# Reading a binding site through its mutations

A tryptophan, with its broad ring and hydrogen-bonding nitrogen, is the most distinctive residue on one strand of our target, a nuclear transport factor 2 family protein from Streptococcus. We ask what this surface wants from a 90-residue minibinder. All structures and binding effects here are computed, not measured, and may be mistaken.

Target sequence: MKTKLGMMPFWVALLLMGCGSQQEQTGQIEKAQQIRTEHSQSDKKEETVLTQADKDSMIAIFEQMRQAMIDKDMATLDAILPDDYVAVHITGRTQTKAEWLADIENGEMNYYDFLDTEYSFSQEGDRVLMQVKQRIHAKIYGSEGTWSVPGDRYFQKRDGKWQIIG

Starting binder: GEEEEEEELEELAEMFEEILENKGEKSDEEVVEELLIVIRQLFKLMKRSGGNSEEAKELLSGILQELREFMDEEDFDDFIARNFFGDATR

Backbone model:
């Protein structure tokens, strides 16, 4: 009898939905870089909750995560991502943290470079949405290419430190 | 359960093999349309299972190779971008 299976998850495909990070926002390429090195002009005029140091910290964590994906540094990825992290793909598939990390480790998802990155930030209650415009050079189940793929992340400050929460 | 998921996977693999056997008798558009039907059903199966077999991964890779062969390059790149990269946060 056999059965199955349950070895490595393949939950990598999403439909176009679920990006929530898009669109009409003001996530402009140049503004994201400005936010990383200076403040956004509109956030500065209203009550600014985020300092530049906050933004720099969140960017540093995200860039560390991306480099760990390229290097297959599983220990760093495990440390950066919360234990209850769930990857949600465009098709609505989900992967647990362990499943997502396994796809990187086993070579089904190979990340080679992240290009043309721009960041913008918006405060959403007790968490921050960091919107990320980027291009990803990767090989995905035997298909290699460079694609425009948003990398938006939610952050929250916990115990005095910024953390990716989703 | 797992037995039903394995059986569904075998059915999808058979559909894929049939597409391969008949592709020389069909237009590229017809082959792509049939491949898209199979890969979308495979996506749904993989979503329900929560964990994926090597057989499901191999089938997915094979379907992608055929899609790349029969779709024009721009359409395939767009398909990959829309379906294989997503917002990991939502």
């Amino acid at each position: 009898m056999k059965t199955k299976l349950g070895m490595m998850p393949f939950w990598v495909a999403l439909l176009l939905m679920g990006c929530g990070s898009q669109q009409e926002q003001t996530g402009q390429i140049e503004k994201a870089q400005q936010i990383r090195t200076e403040h956004s002009q509109s956030d500065k005029k209203e009550e600014t909750v985020l300092t530049q140091a906050d933004k720099d910290s969140m960017i540093a964590i995200f860039e560390q995560m991306r480099q760990a994906m390229i290097d297959k540094d599983m220990a760093t990825l495990d440390a950066i991502l919360p234990d209850d992290y769930v990857a949600v793909h465009i098709t609505g598939r989900t992967q647990t943290k362990a499943e997502w990390l396994a796809d990187i480790e086993n070579g089904e998802m190979n990340y080679y470079d992240f290009l043309d990155t721009e960041y913008s930030f918006s405060q959403e209650g007790d968490r921050v949405l960091m919107q990320v415009k980027q291009r990803i050079h990767a090989k995905i189940y035997g298909s290699e290419g460079t694609w425009s793929v948003p990398g938006d992340r939610y952050f929250q400050k916990r115990d005095g430190k910024w953390q990716i929460i989703g | 359960g797992e037995e039903e998921e394995e059986e569904e996977l075998e059915e999808l693999a058979e559909m894929f093999e049939e597409i391969l056997e008949n592709k020389g008798e069909k237009s590229d558009e017809e082959v792509v349309e049939e491949l898209l039907i199979v890969i979308r059903q495979l996506f749904k199966l993989m979503k329900r299972s929560g964990g994926n077999s090597e057989e499901a991964k191999e089938l997915l890779s094979g379907i992608l190779q055929e899609l790349r062969e029969f779709m024009d390059e721009e359409d395939f790149d767009d398909f990959i971008a829309r379906n294989f990269f997503g917002d990991a946060t939502r």

Each round mutates the template, meaning the best design so far, and is judged against it. Mutations always belong to the binder. The first template has no reliable bound pose.

## Round 1

Problem: What follows from Leu64Val in helix 3, Asn83Gly in helix 4 and Arg90Val at the tail?

Solution: Predicted binding is weaker, so the template stays. All three side chains shrink, but neither design docks convincingly, leaving no contacts to explain the decline.

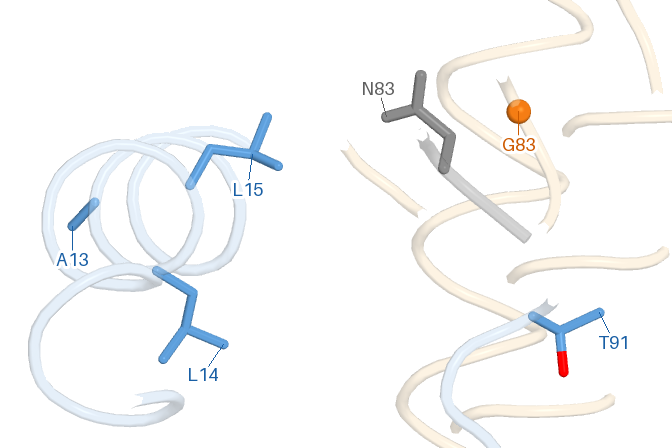
Asn83Gly near target Leu14, Leu15 and Thr91, with the old side chain gray, the new one orange and target residues blue. Throughout, dashed lines are the polar contacts of just the one model drawn; the text goes by what most predictions agree on, which may be fewer bonds.

## Round 2

Problem: How do Met46Tyr and Lys47Leu in helix 2 fare alongside Arg90Met?

Solution: The trio is predicted to impair binding and is dropped. Two positive charges give way to greasy side chains, but without a dependable pose the cause is unknown.

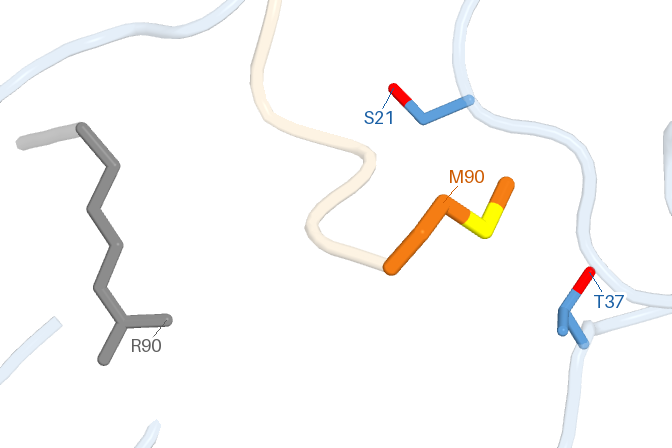
Arg90Met with target Ser21 and Thr37, the old binder overlaid on the new pose.

## Round 3

Problem: What does Ala88Thr do in the tail?

Solution: Expected affinity is about the same, and we keep alanine. Threonine adds a branch and a hydroxyl, yet the binder still finds no settled position.

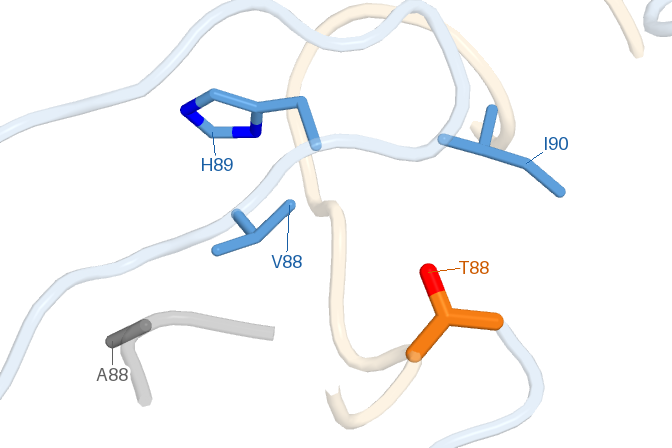
Ala88Thr by target Val88, His89 and Ile90, the old binder overlaid on the new pose.

## Round 4

Problem: What happens with Ala81Val in helix 4 and Thr89Gln in the tail?

Solution: Predicted binding is much stronger, and this becomes the template. A credible pose appears, with binder Val81 against target Trp147 and binder Gln89 against target Val88. Valine offers the tryptophan ring more nonpolar surface than alanine, which plausibly helps, although we cannot divide the credit between the mutations.

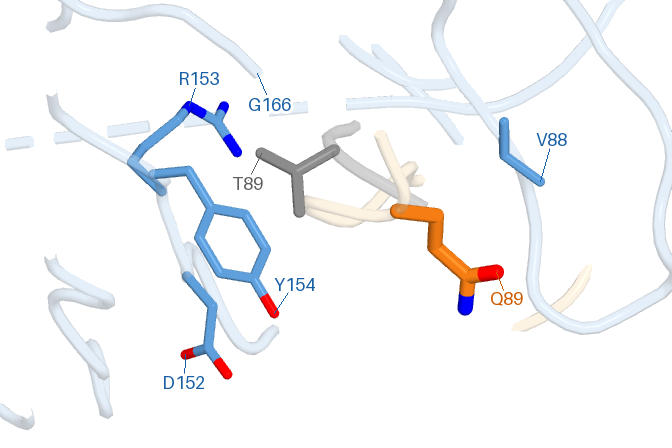
Thr89Gln among target Val88, Asp152, Arg153 and Tyr154.

## Round 5

Problem: What is the effect of Arg68Asn in helix 3?

Solution: It is expected to reduce affinity sharply, so arginine stays. Binder Arg68 hydrogen-bonds to the backbone of target Glu144, whereas asparagine holds no lasting contact and the pose moves. Both can donate hydrogen bonds, so the likely difference is reach.

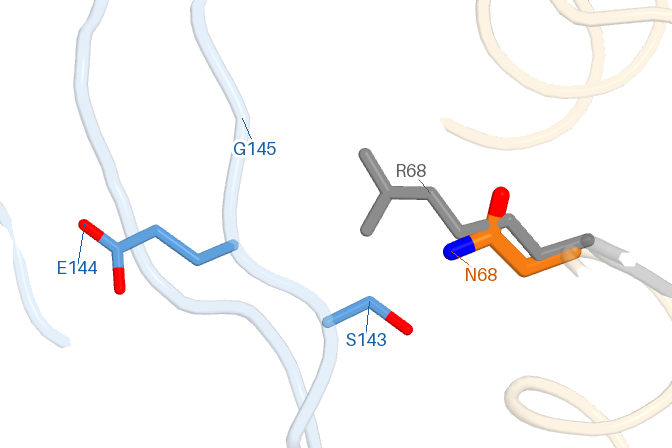
Arg68Asn beside target Ser143, Glu144 and Gly145.

## Round 6

Problem: Where do Asn52His in a loop, Leu60Tyr in helix 3 and Phe84Met in helix 4 take us?

Solution: Predicted binding is far weaker, and we discard them. In the template, binder Leu60 lies against target Tyr141, binder Phe84 covers target Ile140 and Tyr141, and Asn52 only grazes the target. The variant has no reliable pose, perhaps because two parts of one hydrophobic patch are reshaped at once.

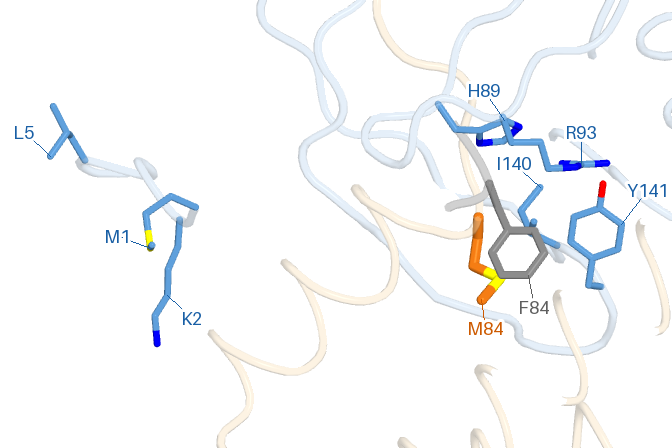
Phe84Met near target His89, Ile140 and Tyr141.

## Round 7

Problem: How does Asn52Phe perform together with Arg68His?

Solution: The pair is predicted to impair binding and is set aside. The pose shifts, and binder Phe52 merely brushes target Arg93, Asp103 and Tyr141, gaining little from its ring. His68 loses the bond to the target's Glu144 backbone, consistent with a need for length there.

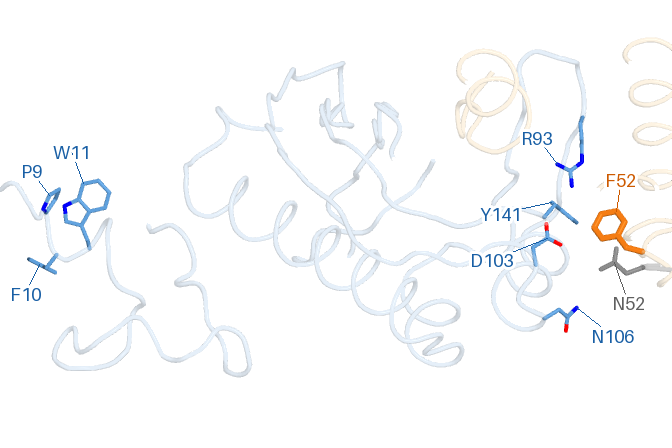
Asn52Phe near target Arg93, Asp103 and Tyr141.

## Round 8

Problem: What comes of Phe43Met and Met46Phe in helix 2, plus Gly51Ile in the following loop?

Solution: Together they are expected to reduce affinity, so the template stands. Binder Phe43 rests on target Arg93, and Met46 on target Met8, Pro9 and Phe10. In the shifted pose, Met43 only skims target Thr91, while Phe46 and Ile51 have no stable partner. Swapping two hydrophobic residues preserves composition but apparently not fit.

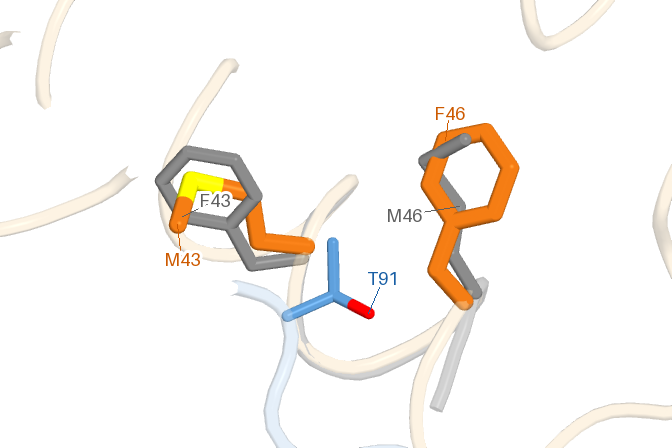
Met46Phe and Phe43Met with target Thr91, the old binder overlaid on the new pose.

## Round 9

Problem: What about Asp77Glu and Phe84Gln in helix 4, with Arg90Gln?

Solution: Predicted binding is much weaker, and none is kept. The pose becomes unreliable, so we can no longer count on binder Asp77 bonding to target Trp147 or on position 84 covering target Ile140 and Tyr141. Arg90 has only glancing contacts to lose. Polar glutamine on a hydrophobic patch is a reasonable suspect, though it is not tested alone.

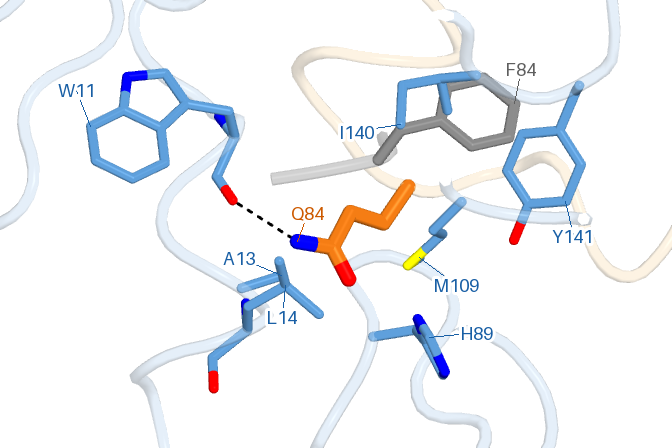
Phe84Gln near target Met109, Ile140 and Tyr141.

## Round 10

Problem: How does the binder respond to Lys47Arg, the loop mutation Gly50Ile and Asn83Asp?

Solution: The set is predicted to impair binding severely and is dropped. Binder Lys47 hydrogen-bonds to the backbone of target Thr94, while arginine instead leans on target Gly92 and Arg93. Asp83 loses the backbone bond that Asn83 makes to target Arg93, and Ile50 finds no partner. As the pose moves, binder Phe43 also leaves Arg93 and binder Asp87 loses its backbone pairing with target Val88. These scattered losses probably add up.

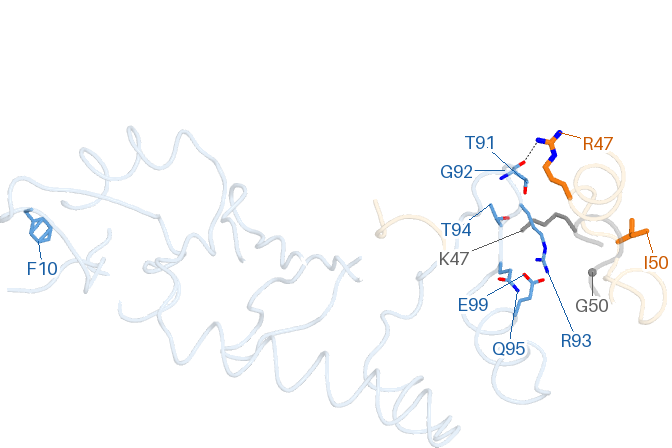
Lys47Arg and Gly50Ile near target Phe10, Gly92, Arg93 and Thr94.

## Round 11

Problem: What does Gly86Pro do just beyond helix 4?

Solution: It is expected to enhance affinity and joins the template. Glycine only brushes the target, but in an adjusted pose proline nestles against target Ala87, His89 and Trp100. Its ring supplies nonpolar surface and restricts the backbone, which may lower the cost of ordering the tail.

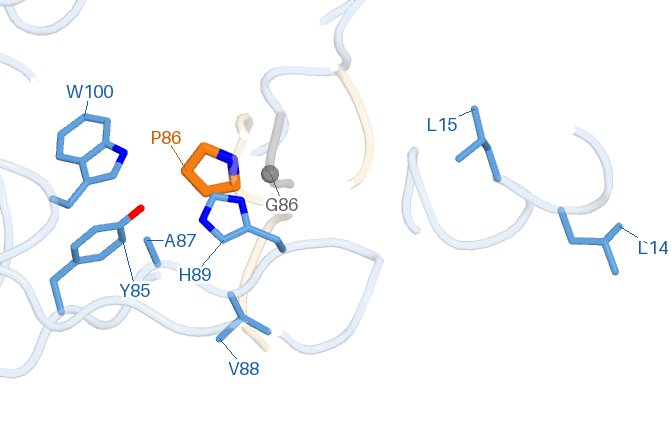
Gly86Pro among target Ala87, His89 and Trp100.

## Round 12

Problem: What results from combining Phe43Lys, Leu60Tyr and Asn83Gln?

Solution: Predicted binding is far weaker, so the template is unchanged. Binder Lys43 trades packing on target Arg93 for a hydrogen bond to target Tyr141, which Tyr60 still touches. Binder Asn83 bonds to target His89, Thr91 and Arg93, but glutamine keeps only the backbone link to Arg93. The shifted pose also breaks binder Lys47's salt bridge to target Glu99 and binder Phe85's bond to His89. A disrupted polar network may explain the loss.

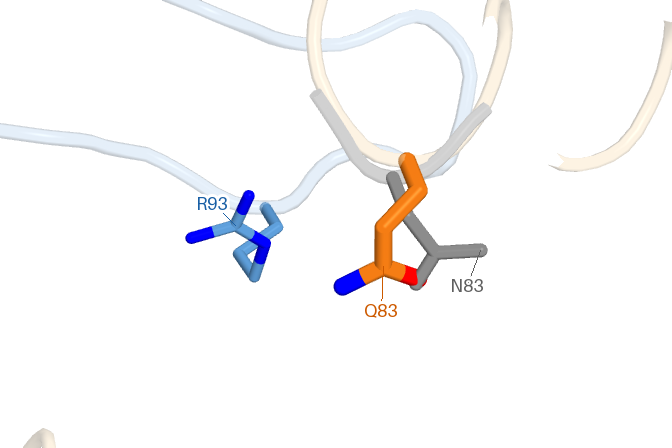
Asn83Gln beside target Arg93, the old binder overlaid on the new pose.

## Round 13

Problem: What happens when Leu60Tyr is paired with Arg68Ala?

Solution: This is expected to reduce affinity greatly and is not kept. No trustworthy pose remains. Alanine cannot supply arginine's hydrogen bond to target Glu144, and tyrosine may fit target Tyr141 less well than leucine. Since shortening position 68 is costly by itself in round 5, we cannot assign blame to the tyrosine.

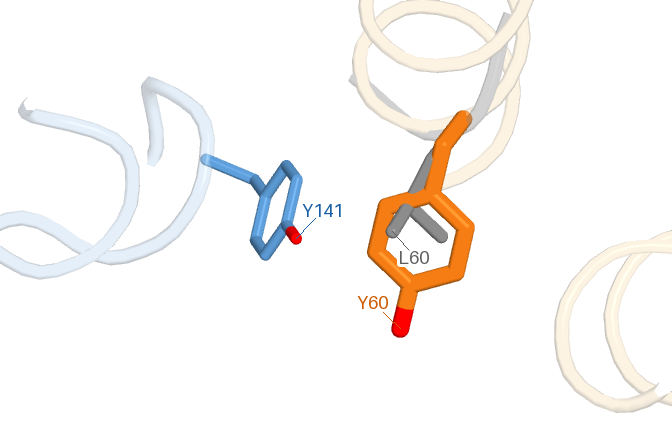
Leu60Tyr beside target Tyr141, the variant overlaid on the earlier design's pose.

## Round 14

Problem: How do Phe43Asp, the loop mutation Asp72Trp and Arg90Glu fare?

Solution: They are predicted to impair binding, and we pass them over. Binder Asp43 hardly reaches target Arg93 despite its opposite charge. Glu90 gives up Arg90's contacts with target Arg127 and Tyr154, and position 72 stays unengaged. New packing on target Pro9 and Trp11 seemingly cannot offset these losses and that of the salt bridge to target Glu99.

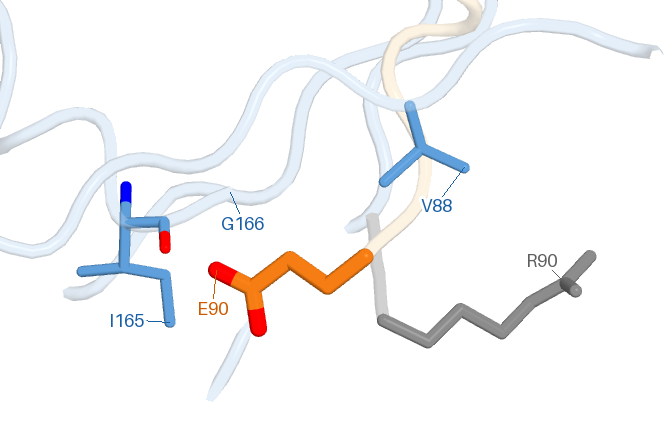
Arg90Glu near target Val88, Ile165 and Gly166, the old binder overlaid on the new pose.

## Round 15

Problem: What follows from Asn52Ser, with Asp78Glu in helix 4?

Solution: Predicted binding is essentially unchanged, so the template stays. Position 52 has no lasting contact either way. The longer binder Glu78 reaches target Leu15, but an added contact need not be a useful one.

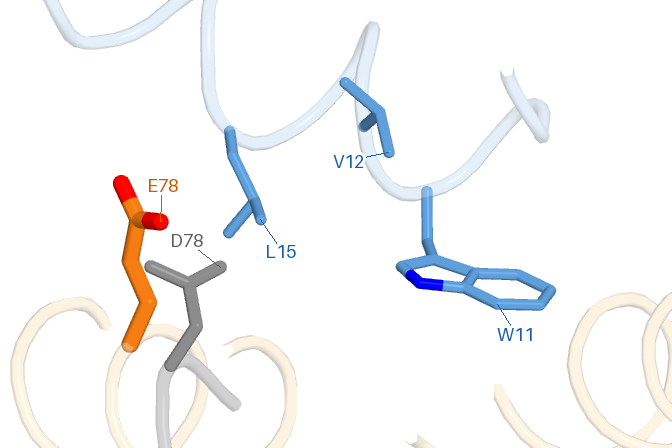
Asp78Glu near target Trp11, Val12 and Leu15.

## Round 16

Problem: What do Phe43Leu, Lys47Glu and the tail mutation Asp87Asn do together?

Solution: They are predicted to improve binding, and all three enter the template. Binder Leu43 preserves packing on target Arg93. Glu47 surrenders the salt bridge to target Glu99 but lies along Arg93 and hydrogen-bonds to target Thr94, both side chain and backbone. Asn87 keeps its backbone pairing with target Val88 and moves from target Ile90 to Pro150 and Asp152, bonding to the latter's backbone.

An acid beside arginine and a neutral amide beside aspartate both make electrostatic sense, though neither is tested alone. The shifted pose also adds backbone bonds to target Thr91 and Arg153, while binder Glu54 comes near the like-charged target Glu108.

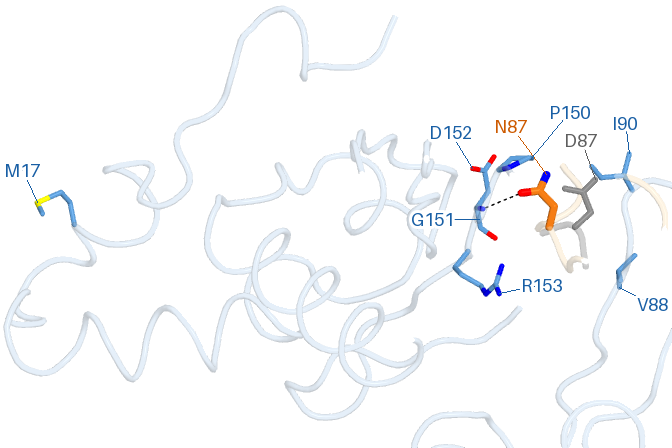
Asp87Asn among target Val88, Pro150 and Asp152.

## Round 17

Problem: What is the effect of Asn52Pro, Arg68Gln and Asp77Glu?

Solution: Expected affinity hardly changes, and the template is retained. Binder Gln68 keeps the bond to target Glu144's backbone and adds one to target Ser143, suggesting that reach and a donor matter more than charge. Glu77 still lies on target Trp147 but now bonds to the backbone of target Ser148 instead. Position 52 remains idle.

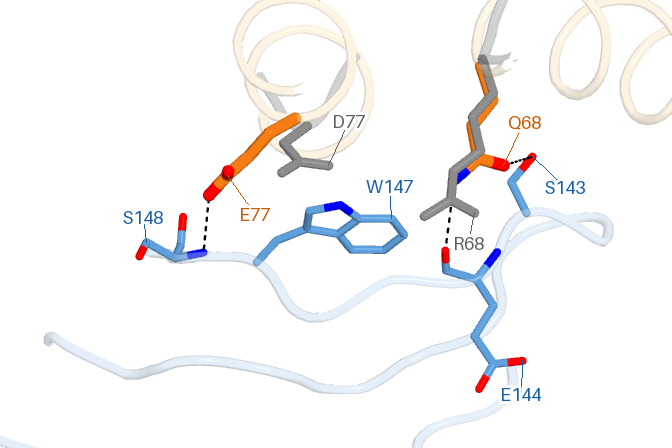
Arg68Gln and Asp77Glu with target Ser143, Glu144, Trp147 and Ser148, the old binder overlaid on the new pose.

## Round 18

Problem: What does Ala88Tyr do in the tail?

Solution: Predicted binding is weaker, so alanine stays. Binder Ala88 pairs its backbone with target Asp152 and tucks against Asp152, Arg153 and Tyr154. Tyrosine abandons these for target Val88, probably because its ring is too large. Binder Glu47 also loses its bonds to target Thr94, and Leu43 leaves target Arg93, although binder Lys57 gains a salt bridge to target Glu108.

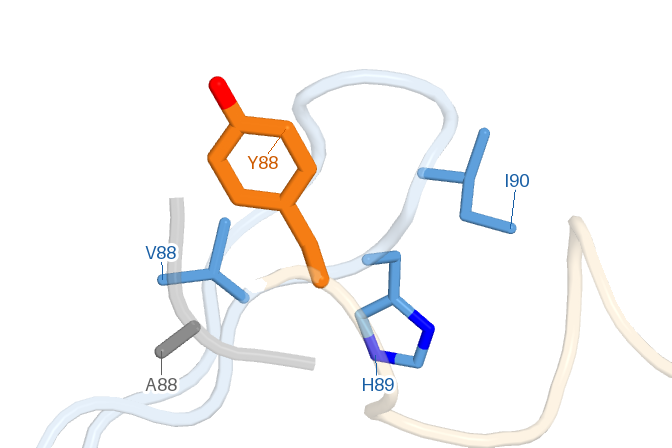
Ala88Tyr by target Val88, His89 and Ile90, the old binder overlaid on the new pose.

## What the target wants

The best design comes from round 16 and carries Phe43Leu, Lys47Glu, Ala81Val, Gly86Pro, Asp87Asn and Thr89Gln. Its modelled interface is confident, and its predicted binding is much stronger than the start's.

Final binder: GEEEEEEELEELAEMFEEILENKGEKSDEEVVEELLIVIRQLLKLMERSGGNSEEAKELLSGILQELREFMDEEDFDDFIVRNFFPNAQR

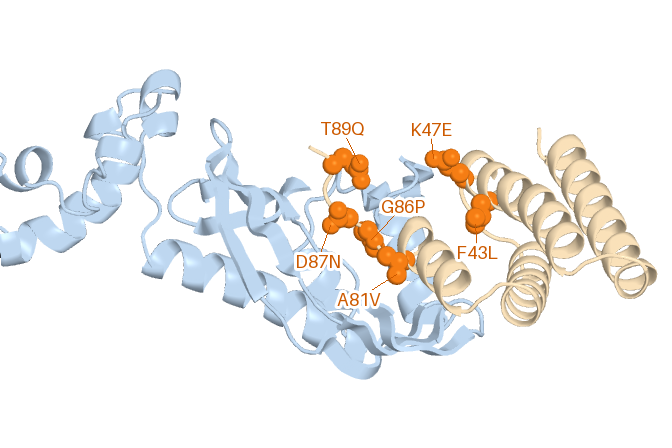
The final complex, with the target pale blue, the binder pale orange and side chains that differ from the start as orange spheres.

The predictions favor hydrophobic cover for two target aromatics. Binder Ile80, Val81 and Phe85 gather on Trp147, with Asp77 adding a hydrogen bond, while binder Leu60 and Phe84 cover Tyr141.

They also favor a tail that bonds to the target's strands through its backbone, with proline at 86, a neutral amide at 87 and a small residue at 88. Binder Gln89 rests on target Val88, and Arg90 forms a salt bridge with target Glu124. Position 68 prefers a long donor for the backbone of target Glu144. Near target Arg93 and Thr94, the favored combination is leucine at 43, glutamate at 47 and asparagine at 83.

The clearest things to avoid are a short side chain at 68 and a bulky one at 88. Charge at 43, tyrosine at 60 and replacements for Asn83 or Phe84 also accompany weaker predicted binding, though only in combination with other mutations.